# Substitutions in an antibody Fv modelled against BrxF

The binder covered a surface of strands and loops on BrxF, a P-loop-containing protein of the BREX-3 system from Bacillota. Acidic side chains lay there among exposed aromatic rings, small polar residues and accessible backbone groups.

Target sequence: MGKQISKYEYQKHGSCGLMKPIIFCGHNKELEKNAIALNVGIAGKLINAEPSRRSFKLPSIINTIIAEIPENSAIKDFDVLFNPDYQIDVLQLLIAACKKKEFAILWPGTYSDGKLMYAETGYSDFKIYDLDKYDVTCIV

Starting Fv: VH: QVQLQESGPGLVKPSQTLSLTCSFSGFSLISNRHLLGWIRQPSGKGLEWLAYIRSDDAKTYNPSLKSRLTISKDTSKNQVSLKITSVTAADTAVYFCARSDNGRLDYWGQGTLVTVSS VL: DIQMTQSTSSLSASVGDRVTITCRASQRIDKFLAWYQQKPGKAVKLLIYYSSSLQSGVPSRFSGSGSGTDYTLTISSLQQEDFATYFCQQTDTKHRTFGQGTKLEIK

Predicted starting complex, target first:
Amino acid sequence: MGKQISKYEYQKHGSCGLMKPIIFCGHNKELEKNAIALNVGIAGKLINAEPSRRSFKLPSIINTIIAEIPENSAIKDFDVLFNPDYQIDVLQLLIAACKKKEFAILWPGTYSDGKLMYAETGYSDFKIYDLDKYDVTCIV
Amino acid sequence: QVQLQESGPGLVKPSQTLSLTCSFSGFSLISNRHLLGWIRQPSGKGLEWLAYIRSDDAKTYNPSLKSRLTISKDTSKNQVSLKITSVTAADTAVYFCARSDNGRLDYWGQGTLVTVSS
Amino acid sequence: DIQMTQSTSSLSASVGDRVTITCRASQRIDKFLAWYQQKPGKAVKLLIYYSSSLQSGVPSRFSGSGSGTDYTLTISSLQQEDFATYFCQQTDTKHRTFGQGTKLEIK
């Protein structure tokens, strides 16, 4: 079950190695500057996989990429995962990866009313993630 | 910082084609997260959306104007362009470029006035 | 396309007043509604999205509410800088139509 906390509350307590992703939902210039962009790396590994097997390969691709980043890194720019052809739950994919090596997430969309959102209504890659259904912490 | 800057001809004669360019910075149209689009406002009137484009070249046009509109992008220059053919006095307006992020136009240009007059 | 109606085109108020601006959609839009502020000579500014979420940097005296077809923007204590024109926009469909605007003027 996910929860929302303020930036102030997060600064007081910090991370505690829960192996659960912490998701930054607002602007943070310093964190964005230091976060690791994943789109190019993911796309590069996907192009080596058979198109029909790409969705089944994504967990191993993500785990491989995460294994190569420093401990307690933040990730950004993973929009390629929202391709509707992959038919995956992107947030659940990242939760599973975080169990192997902890990282934070800069959300590539918006947060409103207990929901993480990506893309635009009327487009096939539009997604809503209800915070109540995911074991994450959102920093607002 | 996200910035958008419109440029246009200022004055266009009736029946000609109006061409507008939006130069943007502080973000890239690399993923389908953002739309870039055009909205216009005739003097003393409301806002009318015209067209949107996103990184995969998907385009959405206002149905009432669709036959006269063309939106395009040049990702190497961080520019989005709009053409409106066969203009009349009804096309006199301030034209805005704006970025959409999840259904919100969170950044707008200052607008550029285009007058259609002989 | 979904029509957005702001029934009041002009509204007069004084500094300190509580002001409510309404917007009605011709069909349900499931809270996919944004509010914008426009001042002459200035870029248009986003205030509210998803019916009630406040955009970063917008003063807390602005709030939004509504669901289904009926939506409101409220300014709890009007300030001098709040005299402007306010537009709603539905964002439920690709054809993201605007309301006609409500001009808020000094009484």

Residues were numbered sequentially along each chain, not by an antibody convention. All structures and binding outcomes were predictions, with no experimental measurements behind them. Each mutant was made from and compared with the current lead, initially the starting Fv.

## 1. Heavy-chain R54H + light-chain Y49I + R96T

Heavy-chain Arg54 lay against target Tyr123 and formed a salt bridge with Asp125. Light-chain Arg96 paired with target Glu120 and hydrogen-bonded to the Thr121 backbone, while light-chain Tyr49, in the framework, grazed target Tyr111 and Ser112.

In predicted binding, the mutant was far inferior to the current lead. It could not be placed reliably on the target. Losing both arginine–carboxylate pairs was a plausible cause, although no substitution was isolated.

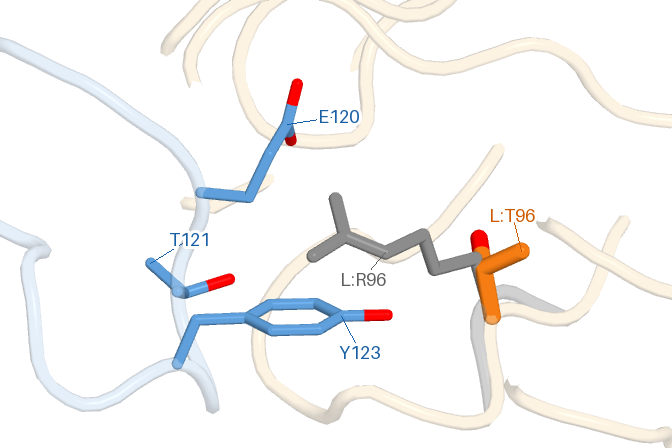
Light-chain R96T overlaid on the earlier pose, with the old side chain gray, the new one orange and target Glu120, Thr121 and Tyr123 blue. In every panel, a dashed line is a polar contact in that particular model; the text counts only contacts that most of the models share.

## 2. Heavy-chain N102S + light-chain S53N + K94Q

Heavy-chain Asn102, in CDR-H3, hydrogen-bonded to target Thr110 and the backbone of Ala119, touched Met117 and bonded to Glu120 through its own backbone. Light-chain Ser53 hydrogen-bonded to target Ser112, and light-chain Lys94 rested on target Gly122.

The prediction was a worse binder. Light-chain Asn53 and Gln94 added hydrogen bonds to the target backbone at Tyr111 and Gly122, respectively. However, the shorter heavy-chain Ser102 no longer reached target Met117 or Ala119, which may have outweighed those gains.

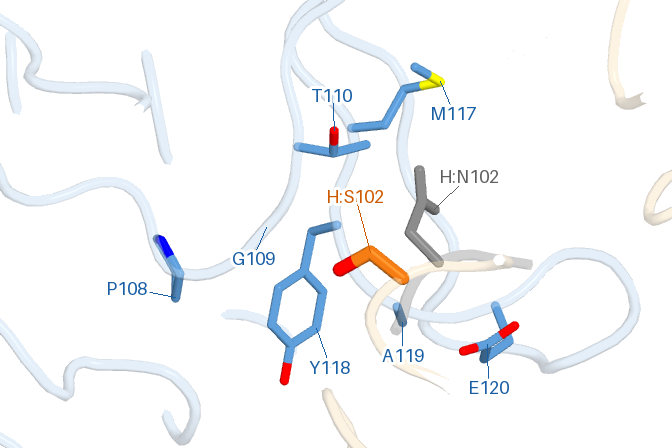
Heavy-chain N102S beside target Thr110, Met117, Ala119 and Glu120.

## 3. Heavy-chain R54W

Heavy-chain Arg54, the CDR-H2 partner of target Tyr123 and Asp125, was replaced alone.

The Fv bearing R54W was expected to bind far less well than the current lead, and no dependable binding orientation emerged. Arginine can lie along an aromatic ring while pairing with a carboxylate. Tryptophan lacks the charge, and its rigid bulk probably fitted poorly.

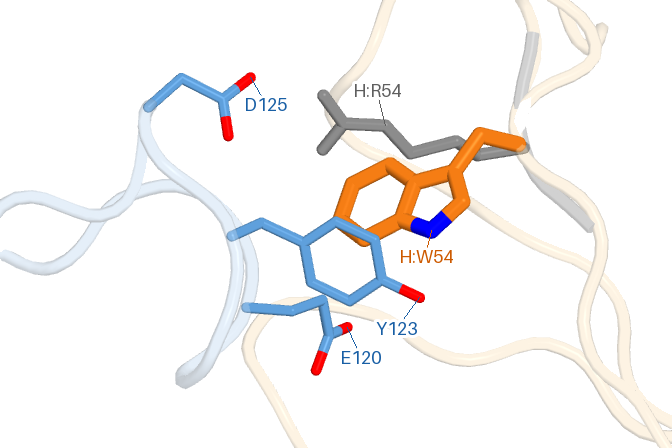
Heavy-chain R54W overlaid on the earlier pose, with target Glu120, Tyr123 and Asp125.

## 4. Light-chain K94Y

Light-chain Lys94, in CDR-L3, contacted target Gly122 without forming a salt bridge.

In a word, the computed outcome was worse. The tyrosine only brushed target Thr121 and Tyr123, and light-chain Arg96 lost its close packing against target Glu120. The large ring apparently settled poorly on this loop and disturbed a neighbouring contact.

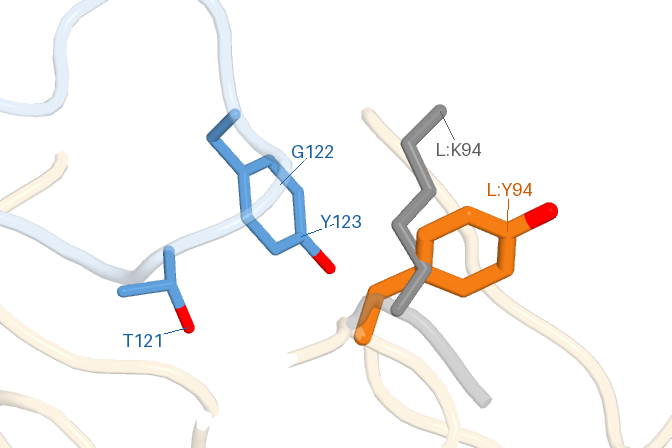
Light-chain K94Y beside target Thr121, Gly122 and Tyr123.

## 5. Light-chain K94H

The same lysine, lying against target Gly122, was changed to histidine.

K94H left predicted binding about on par with the current lead and was not retained. The histidine contacted target Gly122 and Tyr123 and hydrogen-bonded to the Gly122 backbone. Heavy-chain Arg33 gained salt bridges with target Asp77 and Asp79, but heavy-chain Ser31 lost its packing against the latter. Heavy-chain Asn102 exchanged target Thr110 for the Pro108 backbone. Gains and losses seemingly cancelled, and the lysine's charge appeared dispensable.

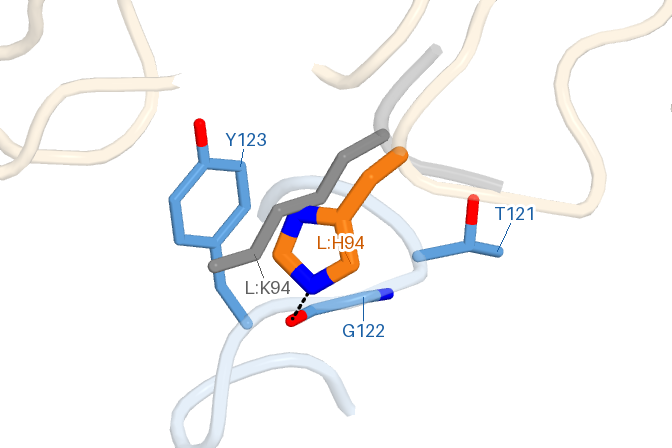
Light-chain K94H beside target Thr121, Gly122 and Tyr123.

## 6. Heavy-chain N102S + R104L + light-chain T91I

Heavy-chain Asn102 engaged target Thr110, Met117, Ala119 and Glu120, whereas heavy-chain Arg104 only skimmed target Thr110. The backbone of light-chain Thr91 hydrogen-bonded to target Thr121.

The combination gave a weaker predicted binder. Heavy-chain Leu104 remained peripheral, light-chain Ile91 kept the backbone bond, and light-chain Tyr50 gained a hydrogen bond to target Thr110. Heavy-chain Ser102, however, retained only packing against that threonine, making the missing asparagine contacts a likely but unproven cause.

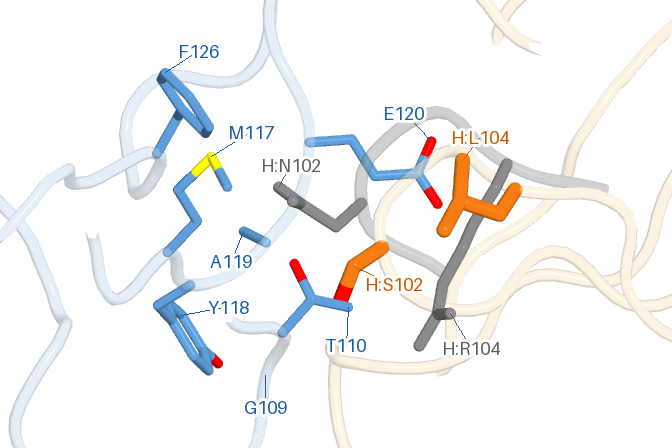
Heavy-chain N102S + R104L beside target Thr110, Met117, Ala119 and Glu120.

## 7. Light-chain Y50D + R96S

Light-chain Tyr50, in CDR-L2, covered target Ser112, Asp113 and Met117. Light-chain Arg96 held target Glu120 and Thr121.

This Fv was predicted to bind much more weakly than the current lead, and its position on the target was unresolved. Aspartate would put a negative charge near target Asp113 in place of a ring, and serine could not balance target Glu120. Either change could have contributed.

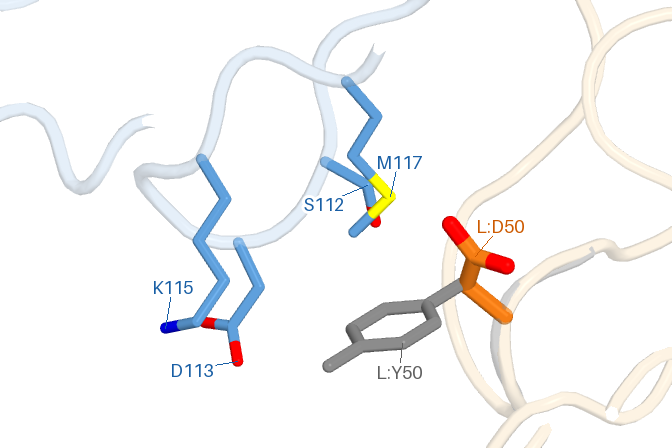
Light-chain Y50D overlaid on the earlier pose, with target Ser112, Asp113, Lys115 and Met117.

## 8. Light-chain F32S

Light-chain Phe32, in CDR-L1, sat against target Thr121 and Phe126.

Put briefly, modelled binding was worse. Serine made no lasting target contact, and backbone hydrogen bonds from light-chain Thr91 to target Thr121 and from heavy-chain Asn102 to target Glu120 disappeared. The asparagine instead met target Pro108 and Gly109. The phenyl ring probably supplied nonpolar contact and steadied the surrounding polar network.

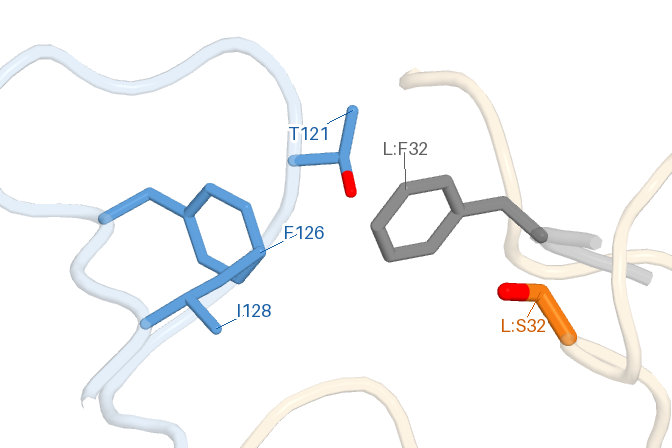
Light-chain F32S beside target Thr121, Phe126 and Ile128.

## 9. Heavy-chain D101H

Heavy-chain Asp101, in CDR-H3, made only marginal contact with target Thr110 and Glu120.

D101H made the Fv superior in predicted binding, and this mutant became the current lead. Histidine itself only grazed target Pro108, Gly109 and Glu120. Heavy-chain Arg33 traded its bond to the target Pro108 backbone for salt bridges with Asp77 and Asp79, and heavy-chain Arg104 replaced Asn102 in hydrogen-bonding to target Thr110. Because the same salt bridges brought no net benefit in mutant 5, removing a negative charge near an acidic surface may have mattered more.

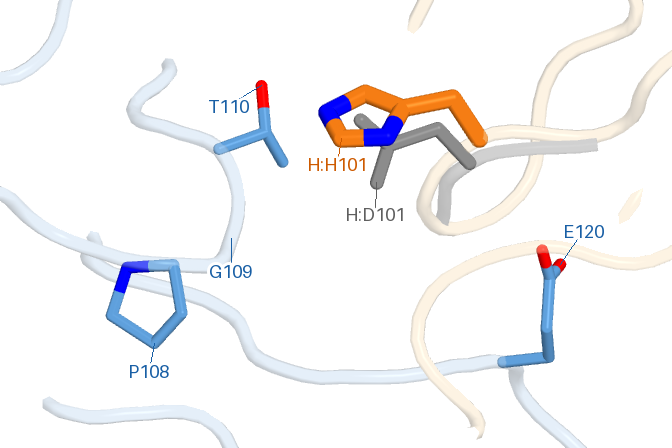
Heavy-chain D101H beside target Pro108, Gly109, Thr110 and Glu120.

## 10. Heavy-chain S31T + G103N

Heavy-chain Ser31, in CDR-H1, touched target Asp79. Heavy-chain Gly103, in CDR-H3, offered only a backbone hydrogen bond to target Glu120.

The result was a better predicted binder, and both substitutions joined D101H in the current lead. Threonine preserved the contact with target Asp79. Asparagine kept the backbone bond, fitted against target Glu120 and Thr121, and hydrogen-bonded to both the backbone and side chain of the latter. This added amide was the likelier source of the gain, although it was not tested alone.

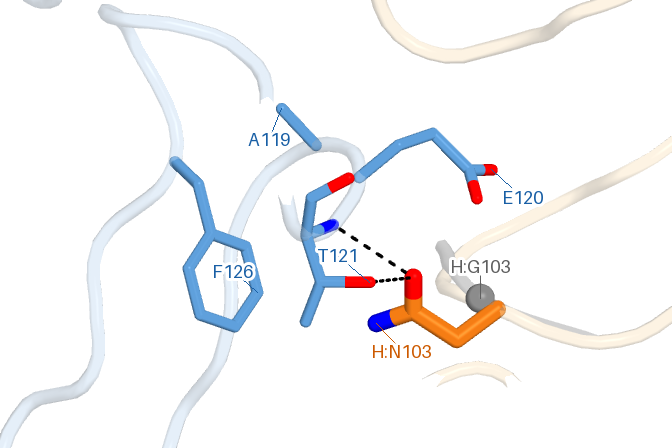
Heavy-chain G103N beside target Ala119, Glu120, Thr121 and Phe126.

## 11. Heavy-chain R33N + R54V + N103I

Heavy-chain Arg33, in CDR-H1, paired with target Asp77 and Asp79 and lay along Pro108 and Tyr118. Heavy-chain Arg54 engaged target Tyr123 and Asp125, and heavy-chain Asn103 bonded to target Glu120 and Thr121.

The mutant was expected to hold the target less well than the current lead. Heavy-chain Asn33, Val54 and Ile103 touched target Tyr118, Tyr123 and Met117, respectively, but the arginine salt bridges and the amide bonds to target Thr121 were gone. Packing apparently could not replace those polar interactions.

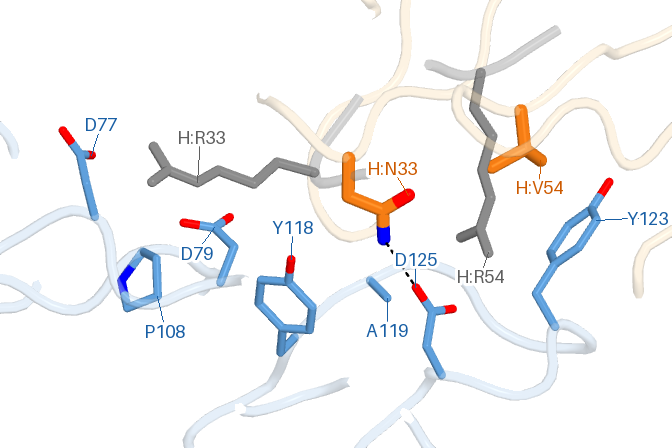
Heavy-chain R33N + R54V beside target Asp77, Asp79, Tyr118, Tyr123 and Asp125.

## 12. Heavy-chain N102S + light-chain R96F

Heavy-chain Asn102 now lay against target Gly109 and hydrogen-bonded to Thr110, Ala119 and Glu120. Light-chain Arg96 paired with target Glu120 and bonded to Thr121.

In short, the prediction was worse. Serine lost the bond to target Ala119, and phenylalanine scarcely reached target Glu120. Heavy-chain Arg33 also switched from target Asp77 and Asp79 to Asp125. Depriving the glutamate of its charged partner probably contributed, but the effects could not be separated.

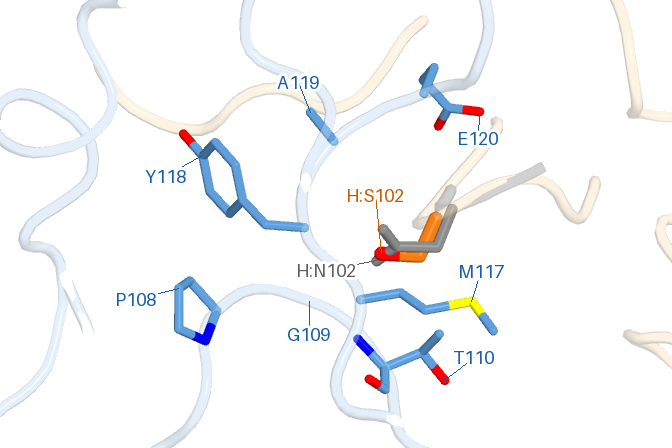
Heavy-chain N102S beside target Gly109, Thr110, Ala119 and Glu120.

## 13. Heavy-chain N32S + N103G

Heavy-chain Asn32 lightly touched target Tyr118, Ala119 and Asp125. Heavy-chain Asn103, here returned to glycine, engaged target Glu120 and Thr121.

Computed binding was far inferior to that of the current lead. Serine had no persistent contact, glycine kept only its backbone bond to target Glu120, and heavy-chain Arg33 again left target Asp77 and Asp79 for Asp125. The result fitted a useful role for heavy-chain Asn103, although N32S may also have unsettled CDR-H1.

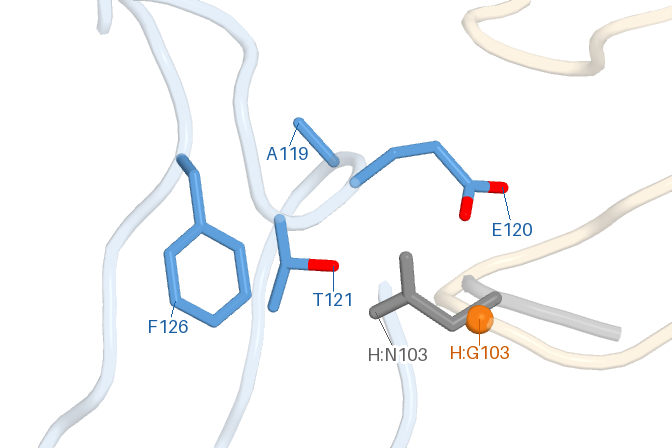
Heavy-chain N103G beside target Ala119, Glu120, Thr121 and Phe126.

## 14. Heavy-chain H101F + R104K + light-chain S53T

Heavy-chain His101 loosely approached target Pro108, Gly109 and Glu120, and heavy-chain Arg104 brushed target Thr110. Light-chain Ser53 hydrogen-bonded to target Ser112.

The prediction was a better binder, which became the current lead. Phenylalanine settled against target Pro108, Gly109 and Thr110, while lysine and threonine reproduced their predecessors' contacts. A nonpolar ring suits the surface offered by proline and glycine, so H101F was a plausible contributor, though the gain could be assigned only to the combination.

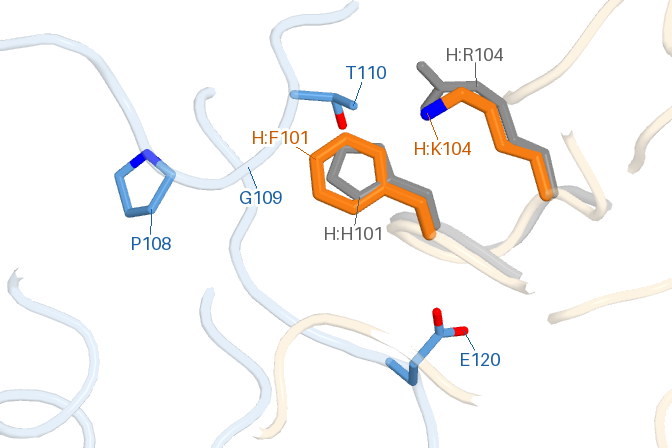
Heavy-chain H101F + R104K beside target Pro108, Gly109, Thr110 and Glu120.

## 15. Heavy-chain R33K + R54I

Heavy-chain Arg33 bridged target Asp77 and Asp79 while resting on Pro108 and Tyr118. Heavy-chain Arg54 still engaged target Tyr123 and Asp125.

The Fv bearing R33K + R54I was modelled to bind less well than the current lead. Lysine paired with target Asp125 instead, isoleucine hardly met target Tyr123, and heavy-chain Phe101 lost its packing against target Pro108. A single amine apparently could not serve acidic sites previously covered by separate arginines.

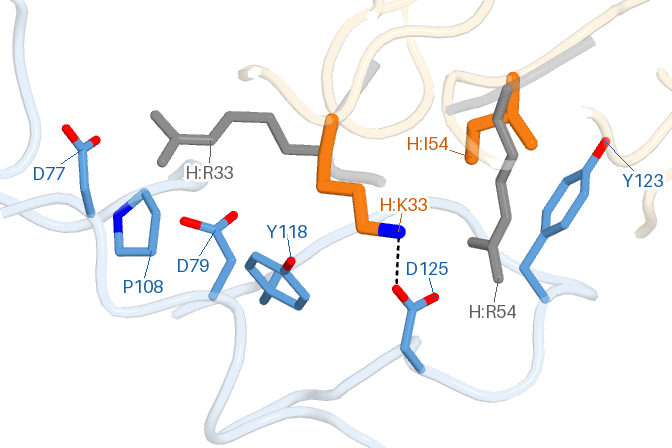
Heavy-chain R33K + R54I beside target Asp77, Asp79, Tyr123 and Asp125.

## Final design and target preferences

Mutant 14 was the best design overall, carrying heavy-chain S31T + D101F + G103N + R104K and light-chain S53T relative to the start. It was predicted to bind far better than the starting Fv, with a confidently modelled interface.

Final Fv: VH: QVQLQESGPGLVKPSQTLSLTCSFSGFSLITNRHLLGWIRQPSGKGLEWLAYIRSDDAKTYNPSLKSRLTISKDTSKNQVSLKITSVTAADTAVYFCARSFNNKLDYWGQGTLVTVSS VL: DIQMTQSTSSLSASVGDRVTITCRASQRIDKFLAWYQQKPGKAVKLLIYYSSTLQSGVPSRFSGSGSGTDYTLTISSLQQEDFATYFCQQTDTKHRTFGQGTKLEIK

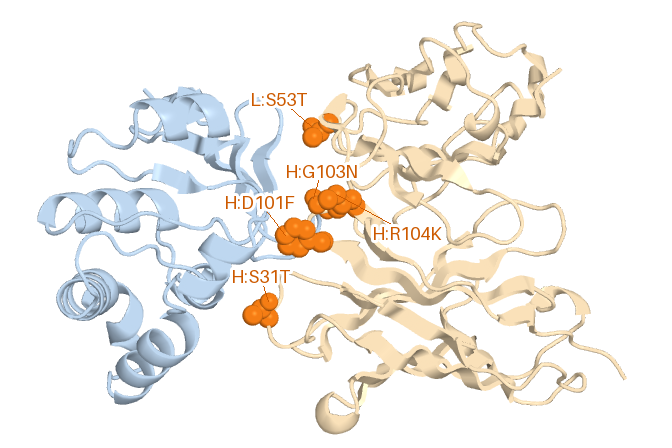
The final complex, with the target pale blue, the binder pale orange and side chains differing from the start shown as orange spheres.

The predictions favored arginines facing the target's carboxylates: heavy-chain Arg33 at target Asp77 and Asp79, heavy-chain Arg54 at target Asp125, and light-chain Arg96 at target Glu120. They also favored asparagines at heavy-chain positions 102 and 103, hydrogen-bonding to target Thr110 and the Ala119–Thr121 loop. Aromatic rings completed the interface, with heavy-chain Phe101 over target Pro108–Thr110, light-chain Phe32 against target Thr121 and Phe126, and light-chain Tyr50 against target Met117. Many of these preferences were inferred from combined substitutions.

The predictions argued against replacing those arginines, shrinking the amides or rings to serine or glycine, and placing acidic residues near the target's own. Light-chain position 94 tolerated histidine, whereas tyrosine there was disfavored.